# Fitting a nanobody to the helical face of a YdcH family protein

A helical surface that mixes greasy side chains with charged and polar ones poses a double problem. A binder has to cover the leucines, valines and alanines without stranding their polar neighbours, which give up water and need hydrogen bonds in return. Here that surface belongs to a YdcH family protein from an uncultured Celeribacter species, and the binder is a nanobody.

Target sequence: MSNTPHQLIADFPEFADAIAARKLDDARFSSVLNDYNLVNEQVHLAESDMQPMEDLALNALRKTRMSLKDELYRMLTEPA

Starting nanobody: QVQLQESGGGLVEAGGSLRLSCLGSGLTIGAYFMGWFRQAPGKEREFVASILRNGVYPNYADSVKGRFTISRDNAKNTVYLQMSSLKPEDTAVYYCAGLDRLGRFVWGQGTQVTVSS

This is the structural model for those sequences.
């Protein structure tokens, strides 16, 4: 369990079962979730000063994280 | 040693099109996050577009949305910026940038784009 904030399950606890199921049986969902987790980790490392990053670069990653989260939410609220 | 190399800049008339390329090497091969930024004379560097390694989730600055398209060819380790409907306001040095395999954000050298009226 990572202490990284903004984990998808923490933001969407009502979809915990759906997230777990789609990771196993929906390759597109799994790929987007993997991208989200990678970007989120990079943002966390920069925000915690563990791997400092320029403001312009960090803001670009934050925009990317938001776009990925929006896509995941859409997938979770639409029929498979 | 240059890890990101831009090319394709030049002089183009307003309304025209231009395609920039960014070749990655070294630790930027397979870079997870790639983007284009630009800096006009006397202004701060600003975000233009970004794309992930899998090529499915591009983001754009509002000022270029609908006119510019970012894409990448992972086999060539190259990221492209297709610019259309160019305006004099698009005149800038365009920088490729990305997140290398060690998680460091790296910049290319820049390529000049000049849009004449």
């Amino acid at each position: 369990m990572s202490n990284t904030p903004h984990q998808l399950i923490a933001d969407f606890p009502e979809f915990a079962d759906a997230i777990a199921a789609r990771k196993l049986d929906d390759a597109r969902f799994s790929s987007v979730l993997n991208d989200y987790n990678l970007v989120n980790e990079q943002v966390h490392l920069a925000e915690s000063d563990m791997q400092p990053m320029e403001d312009l670069a960090l803001n670009a990653l934050r925009k990317t994280r938001m776009s990925l989260k929006d896509e995941l939410y859409r997938m979770l609220t639409e029929p498979a | 040693q240059v890890q990101l190399q831009e090319s394709g800049g030049g002089l183009v008339e307003a309304g025209g099109s231009l395609r920039l390329s960014c070749l990655g090497s070294g630790l930027t091969i397979g870079a997870y996050f790639m983007g284009w930024f630009r800096q006009a004379p006397g202004k701060e560097r600003e975000f233009v577009a970004s794309i992930l390694r899998n090529g499915v989730y591009p983001n754009y600055a509002d000022s270029v949305k609908g006119r510019f398209t970012i894409s990448r060819d992972n086999a060539k380790n190259t990221v492209y910026l297709q610019m259309s409907s160019l305006k004099p306001e698009d005149t800038a040095v365009y920088y490729c940038a990305g997140l290398d395999r060690l998680g460091r954000f790296v910049w290319g050298q820049g390529t000049q784009v000049t849009v004449s009226s």

All the structures and binding changes described here are a computational model's predictions, not observations. Residues are numbered sequentially along each chain, without an antibody numbering scheme.

At the start, the nanobody's CDR1 loop rests Y32 against target D35, L38 and V39, and F33 against target A60 and L61. In CDR2, L52 and Y57 meet on target L68. CDR3 reaches target Q42, Q51 and A57, while the framework covers target E54, L56, A60 and K63. Each variant is built on, and compared with, the best design so far, called the working design.

## CDR1 and CDR2 across the helices

The first variant, N54S, leaves predicted binding essentially unchanged. The nanobody's N54 only grazes target S31 and D35, whereas serine forms a hydrogen bond to D35. A new bond on a drawing does not guarantee a gain, perhaps because water serves these groups about as well. The starting sequence remains the working design.

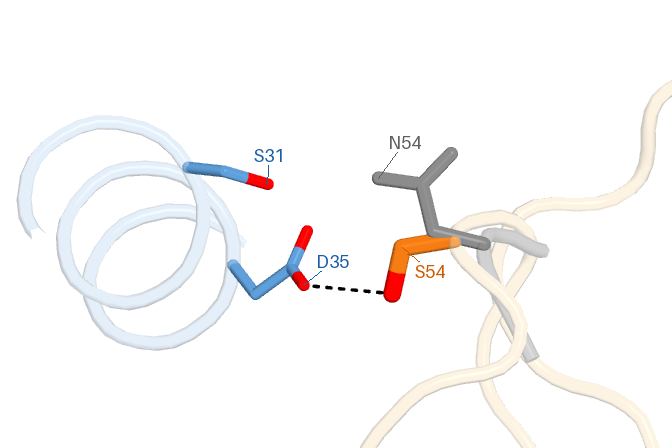
N54S beside target S31 and D35, with the old side chain in gray, the new one in orange and target residues in blue, as in the other close-ups. The close-ups each come from a single predicted structure, whose polar contacts are dashed; the description keeps to bonds found in a majority of the models.

Y32F, F33M and S50A together make a poorer predicted binder. Phenylalanine at 32 keeps target L38 and V39 but, lacking a hydroxyl, loses the bond to the backbone of target D35, along with the packing there. Methionine at 33 holds target L61 and lets go of A60. Position 50 loses a faint touch on target T64, and the nanobody's L99 leaves target Q42. Thinner coverage by CDR1 is a plausible cause, though the substitutions are not tested separately. None is kept.

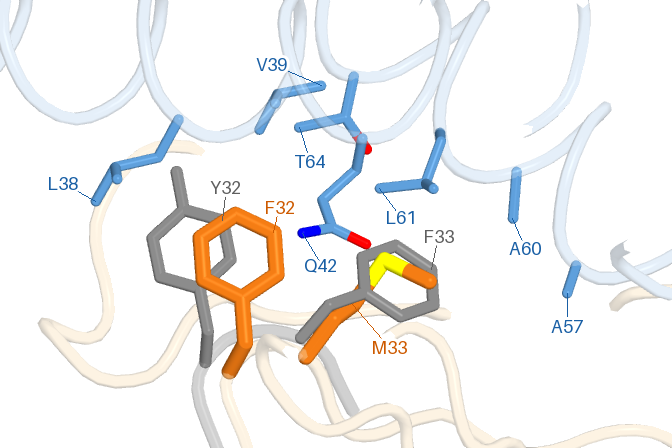
Y32F and F33M near target L38, V39, A60 and L61.

With Y32E, S50N and F105R, predicted binding is sharply reduced, and the variant is dropped. The model cannot place it reliably, so there are no new contacts to read. The old ones suggest hazards: glutamate replaces a ring lying on acidic target D35 and hydrophobic L38 and V39, while arginine puts a charge where F105 covered target A57. A larger residue at 50, close to target T64, could also contribute.

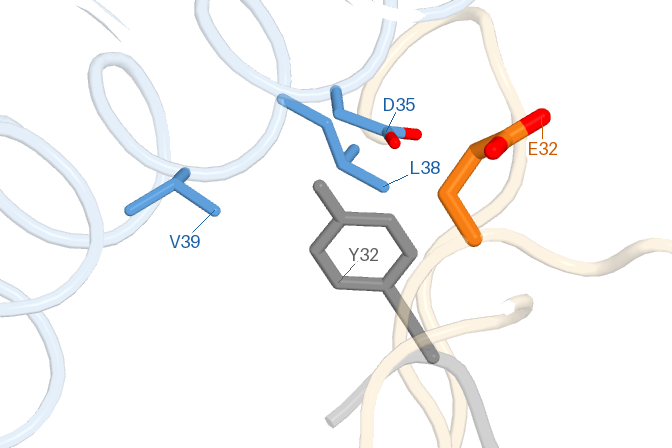
Y32E with target D35, L38 and V39.

The pair F33W and V56G is predicted to bind better. Tryptophan keeps the phenylalanine's contacts with target A60 and L61, extends onto T64 and hydrogen bonds to it. An indole suits such a border, offering a broad nonpolar face with a donor on its edge. Elsewhere, the nanobody's F105 picks up target M53, and Y32 loses its bond to the target D35 backbone. Position 56 makes no lasting contact either way, so W33 is the likelier source of the gain, although glycine may affect the loop. This becomes the working design.

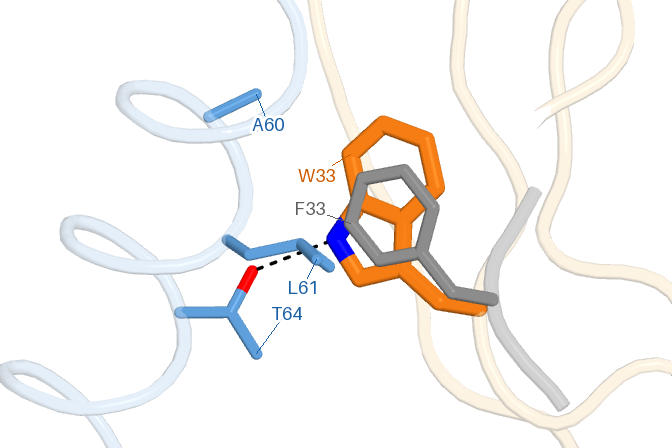
F33W with target A60, L61 and T64.

## CDR3 and the flanks of CDR2

Combining A31F, L52M and L102G leaves predicted binding about where it was. Position 31 stays clear of the target. Methionine at 52 keeps target D35 and T64 and trades L68 for V39. In CDR3, positions 102 and 103 both lose their backbone bonds to target Q51, while nonpolar contacts shuffle nearby. Either those bonds matter little or the changes cancel, and the working design stays.

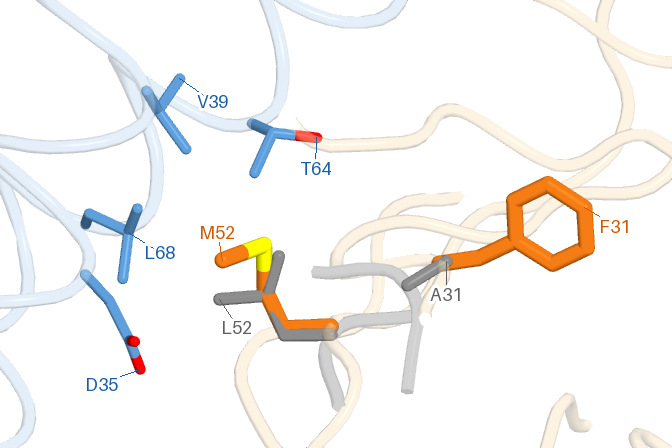
L52M and A31F, with target D35, V39, T64 and L68.

S50R, Y57W and F105A give a much poorer predicted binder, with no trustworthy arrangement of the complex, and are discarded. Arginine may be too large beside target T64. Tryptophan replaces a tyrosine that here bonds to target R28 and lies on V32, L68 and E71, and alanine removes the ring covering target M53 and A57. Like the earlier variant with Y32E, this one both enlarges position 50 and removes F105, so the two suspects cannot be told apart.

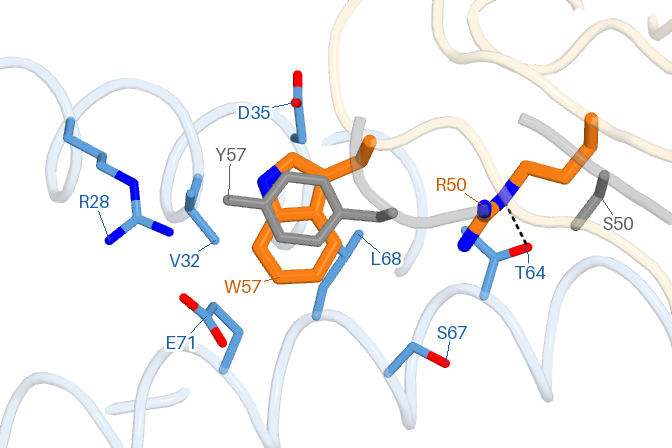
Y57W and S50R among target R28, V32, T64, L68 and E71.

R104K makes no real difference to predicted binding and is not adopted. The arginine merely brushes target Q51, and lysine keeps the charge without any stable contact. The nanobody's Y32 regains its bond to the target D35 backbone as L99 leaves Q42. The result fits a side chain at the rim of the interface.

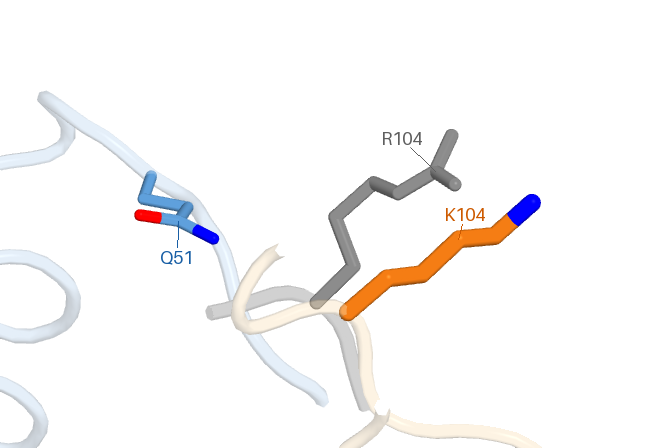
R104K near target Q51.

## Around target D35 and T64

With G55S, predicted binding is improved. Glycine has no settled contact, but serine packs against target S31 and V32, bonds through its backbone to R28 and D35, and adds a side-chain bond to D35. A small hydroxyl donor is a natural partner for a carboxylate in a tight space. The neighbours adjust too, with the nanobody's Y57 shifting from target V32 toward S67. As the only substitution, S55 earns the credit and joins the working design.

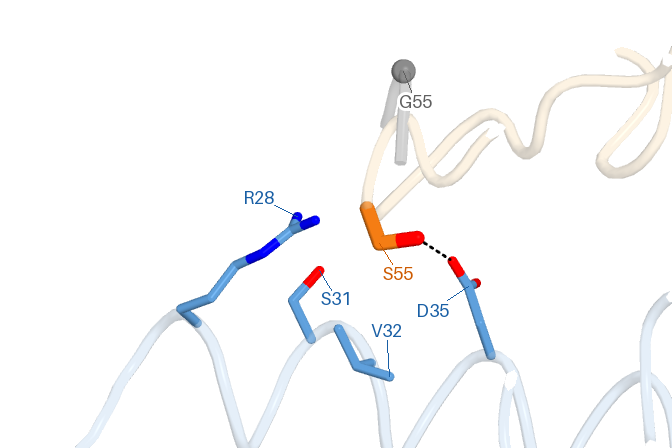
G55S with target R28, S31, V32 and D35, the old binder overlaid on the new pose.

W33S is predicted to bind far worse, and no dependable pose emerges. Serine can still donate a hydrogen bond, but it cannot span target A60, L61 and T64 as the indole does. This single substitution suggests that the large ring is a main support of the interface. W33 stays.

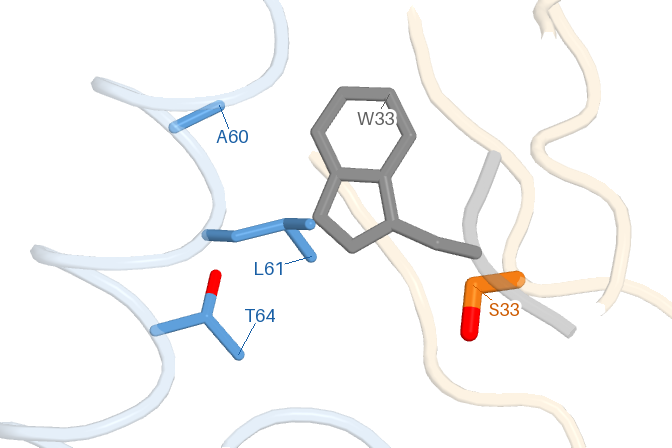
W33S with target A60, L61 and T64.

Tried with S55 in place, N54S again leaves predicted binding unchanged. This time it is the asparagine that bonds to target D35, while serine only skims S31, N34 and D35. The same substitution has now made a bond and broken one without moving the outcome, so this bond appears to count for little. N54 is retained.

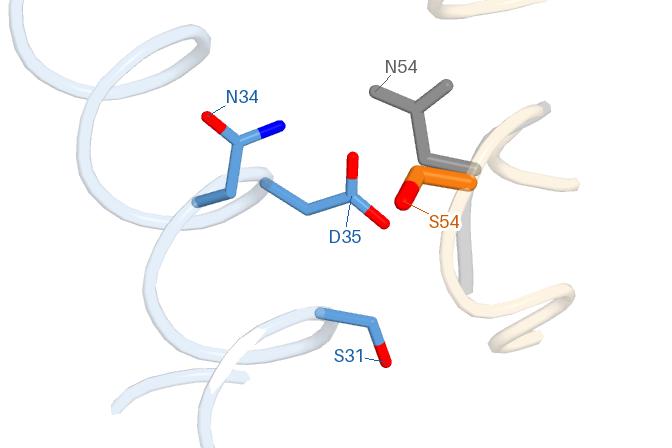
N54S beside target S31, N34 and D35.

L52E with R101G is expected to hurt binding. Leucine at 52 lies on target D35, T64 and L68. Glutamate loses T64 and brings its negative charge close to that of D35, a likely source of repulsion. Glycine at 101 gives up both the arginine's packing on target L38 and its backbone bond to Q42. Either substitution could contribute, and neither is carried forward.

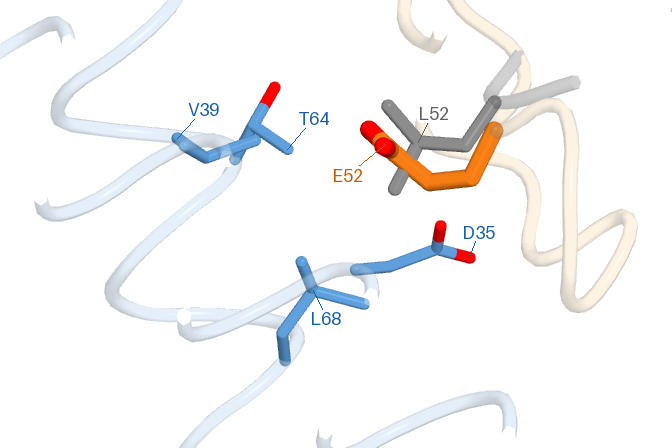
L52E among target D35, V39, T64 and L68.

## The edges near target L38 and L68

R101Y alone has no appreciable effect on predicted binding. Tyrosine still packs on target L38 but loses the backbone bond to Q42. That bond and the positive charge thus seem dispensable, which points more suspicion at L52E in the previous variant, although glycine also lost L38. The working design is unaltered.

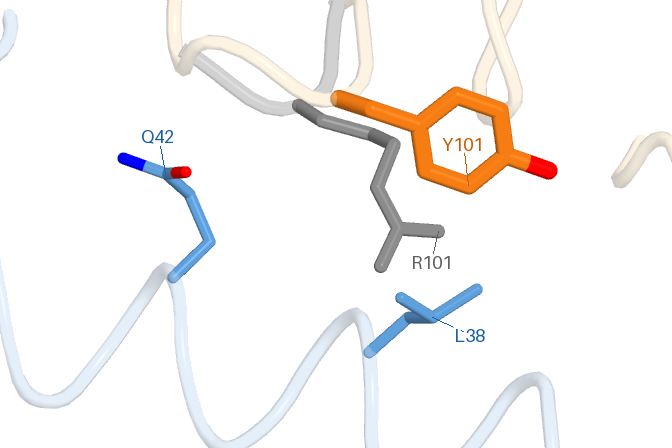
R101Y with target L38 and Q42.

Together, S50A, Y57V and R101Y yield a better predicted binder. Valine at 57 gives up the tyrosine's contacts with target S67 and E71 and settles on V32 and L68, a good chemical match for a compact hydrocarbon. Alanine at 50 grazes target T64 just as serine did, and Y101 now has no persistent contact. The nanobody's N59 swaps its bonds to target K63 and S67 for one to T64, and F37 regains target A60. Since R101Y was neutral alone, the CDR2 changes are the likelier cause, but neither is isolated. All three enter the working design.

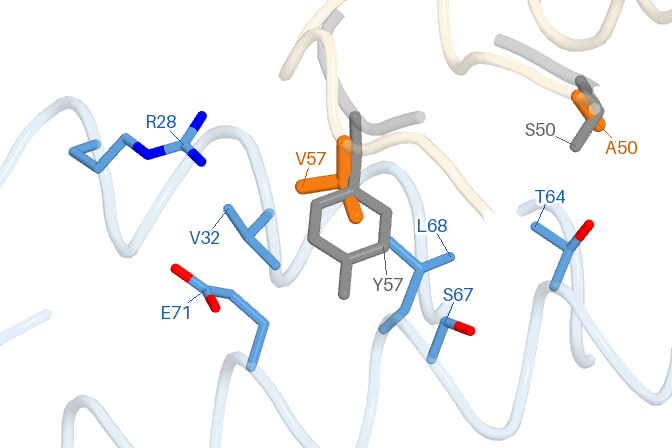
Y57V and S50A with target V32, T64, S67 and L68.

Predicted binding holds level with L52M and N54G. Methionine keeps target D35, T64 and L68 and also reaches V39. Glycine exchanges the asparagine's bond to target D35 for a backbone bond to S31. Both positions appear to have some latitude, but the pair is not taken up.

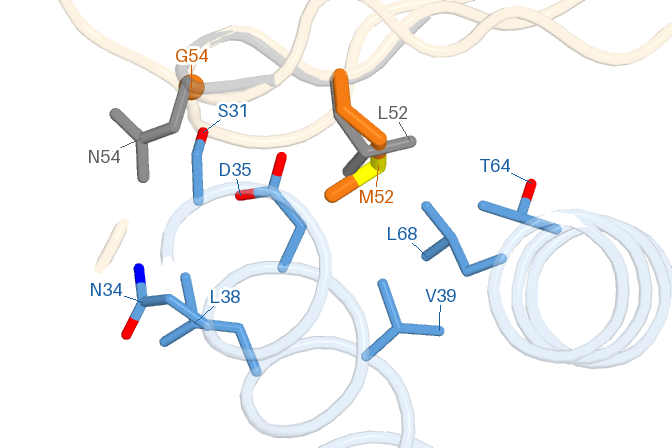
L52M and N54G near target S31, D35, V39, T64 and L68.

## The CDR2 turn and the CDR3 tip

S55A reduces predicted binding. Alanine preserves the backbone bonds to target R28 and D35 and the packing on S31 and V32, losing only the side-chain bond to D35. This unusually clean comparison suggests that the hydroxyl itself matters, in contrast to the bond from neighbouring position 54. Serine stays.

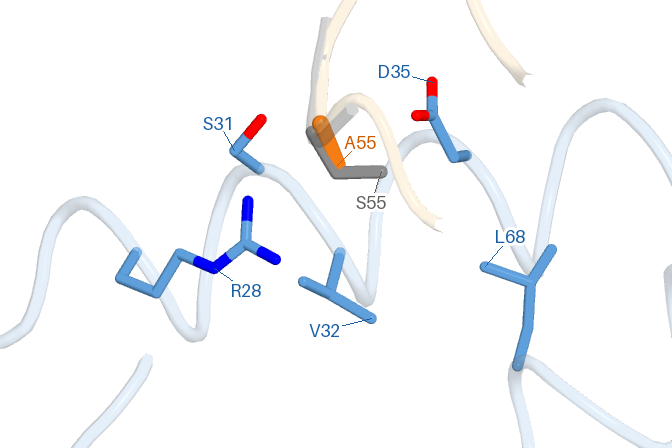
S55A with target R28, S31, V32 and D35.

N54A with V57I is predicted to bind about as well as the working design, which stands. Alanine cannot make the asparagine's bond to target D35, while isoleucine keeps target V32 and L68 and stretches to E71. The extra contact brings no net gain, and position 54 again looks tolerant.

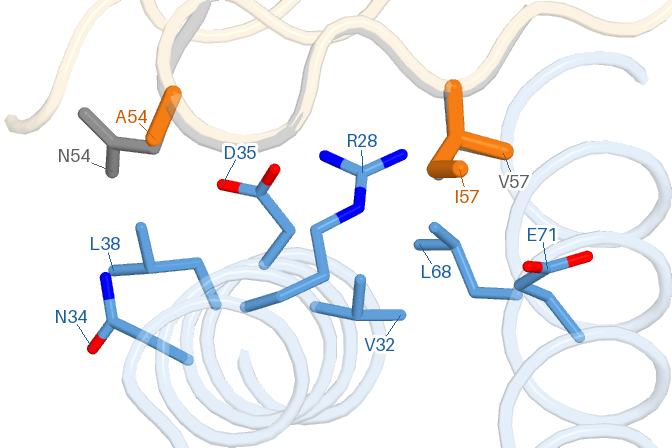
V57I and N54A near target V32, D35, L68 and E71.

L102S also leaves predicted binding unchanged and is set aside. Leucine and serine both bond to target Q51 through the backbone, which probably explains why such different side chains are interchangeable here.

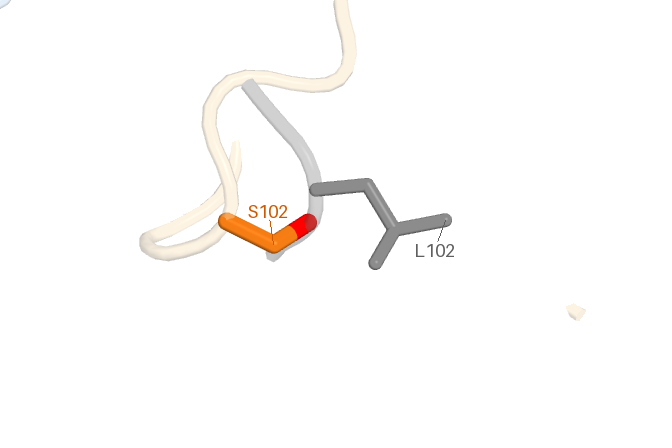
L102S, with no target residue close enough to be drawn.

The combination of L52I, S55F and G103L is expected to hurt binding severely. Isoleucine keeps the leucine's partners, and L103 adds packing on target Q42. Phenylalanine at 55, however, retains only target S31, losing V32 and all bonding to R28 and D35. The nanobody's N59 also stops packing on target T64 and S67. Given the S55A result, a bulky ring disrupting this polar site is the most plausible explanation, though the other substitutions may share the blame. The variant is rejected.

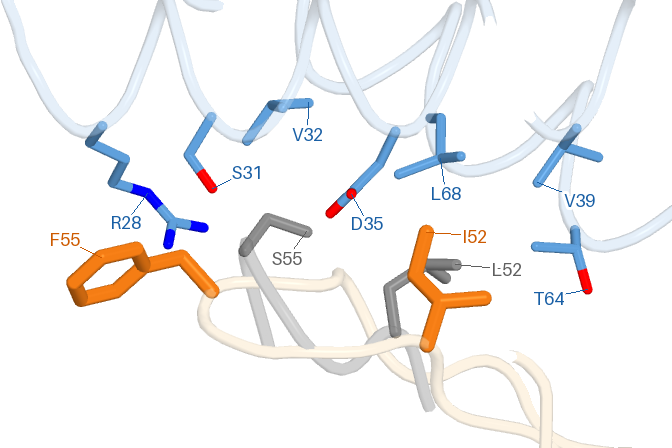
S55F and L52I with target R28, S31, V32, D35, T64 and L68.

## The whole interface

The best design overall carries F33W, S50A, G55S, V56G, Y57V and R101Y. It is predicted to bind far better than the starting nanobody, and its interface is modelled with confidence.

Final nanobody: QVQLQESGGGLVEAGGSLRLSCLGSGLTIGAYWMGWFRQAPGKEREFVAAILRNSGVPNYADSVKGRFTISRDNAKNTVYLQMSSLKPEDTAVYYCAGLDYLGRFVWGQGTQVTVSS

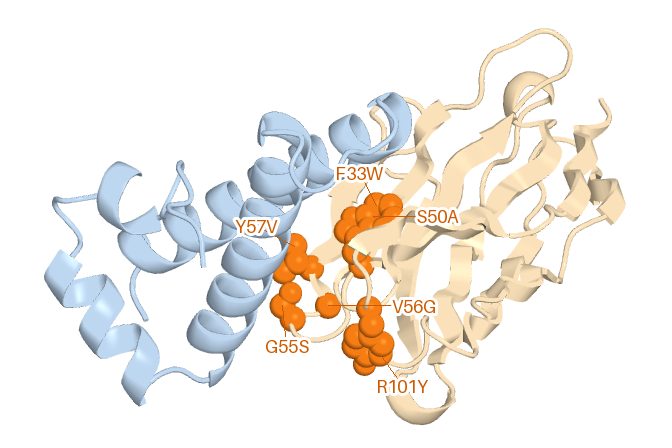
The final complex, with the target in pale blue, the nanobody in pale orange and side chains that differ from the start as orange spheres.

## What this target wants from a binder

The predictions most clearly favor two features: a large aromatic at nanobody position 33, preferably tryptophan, over target A60, L61 and T64, and a serine at 55 whose hydroxyl meets target D35. Around them, they favor leucine or methionine at 52 and a branched hydrocarbon such as valine or isoleucine at 57, on target V32 and L68.

Y32 on target L38 and V39, F105 on target A57 and a small residue at 50 are prudent to keep, although that evidence comes only from combined substitutions. Framework residues F37, R45, F47 and W107 cover the stretch from target E54 to K63 but were never varied. Positions 54, 101, 102 and 104 allow some freedom.

The predictions argue against shrinking position 33 and against removing the hydroxyl at 55 or replacing it with bulk. More tentatively, they disfavor acidic side chains at 32 or 52, where the target's D35 already supplies a negative charge.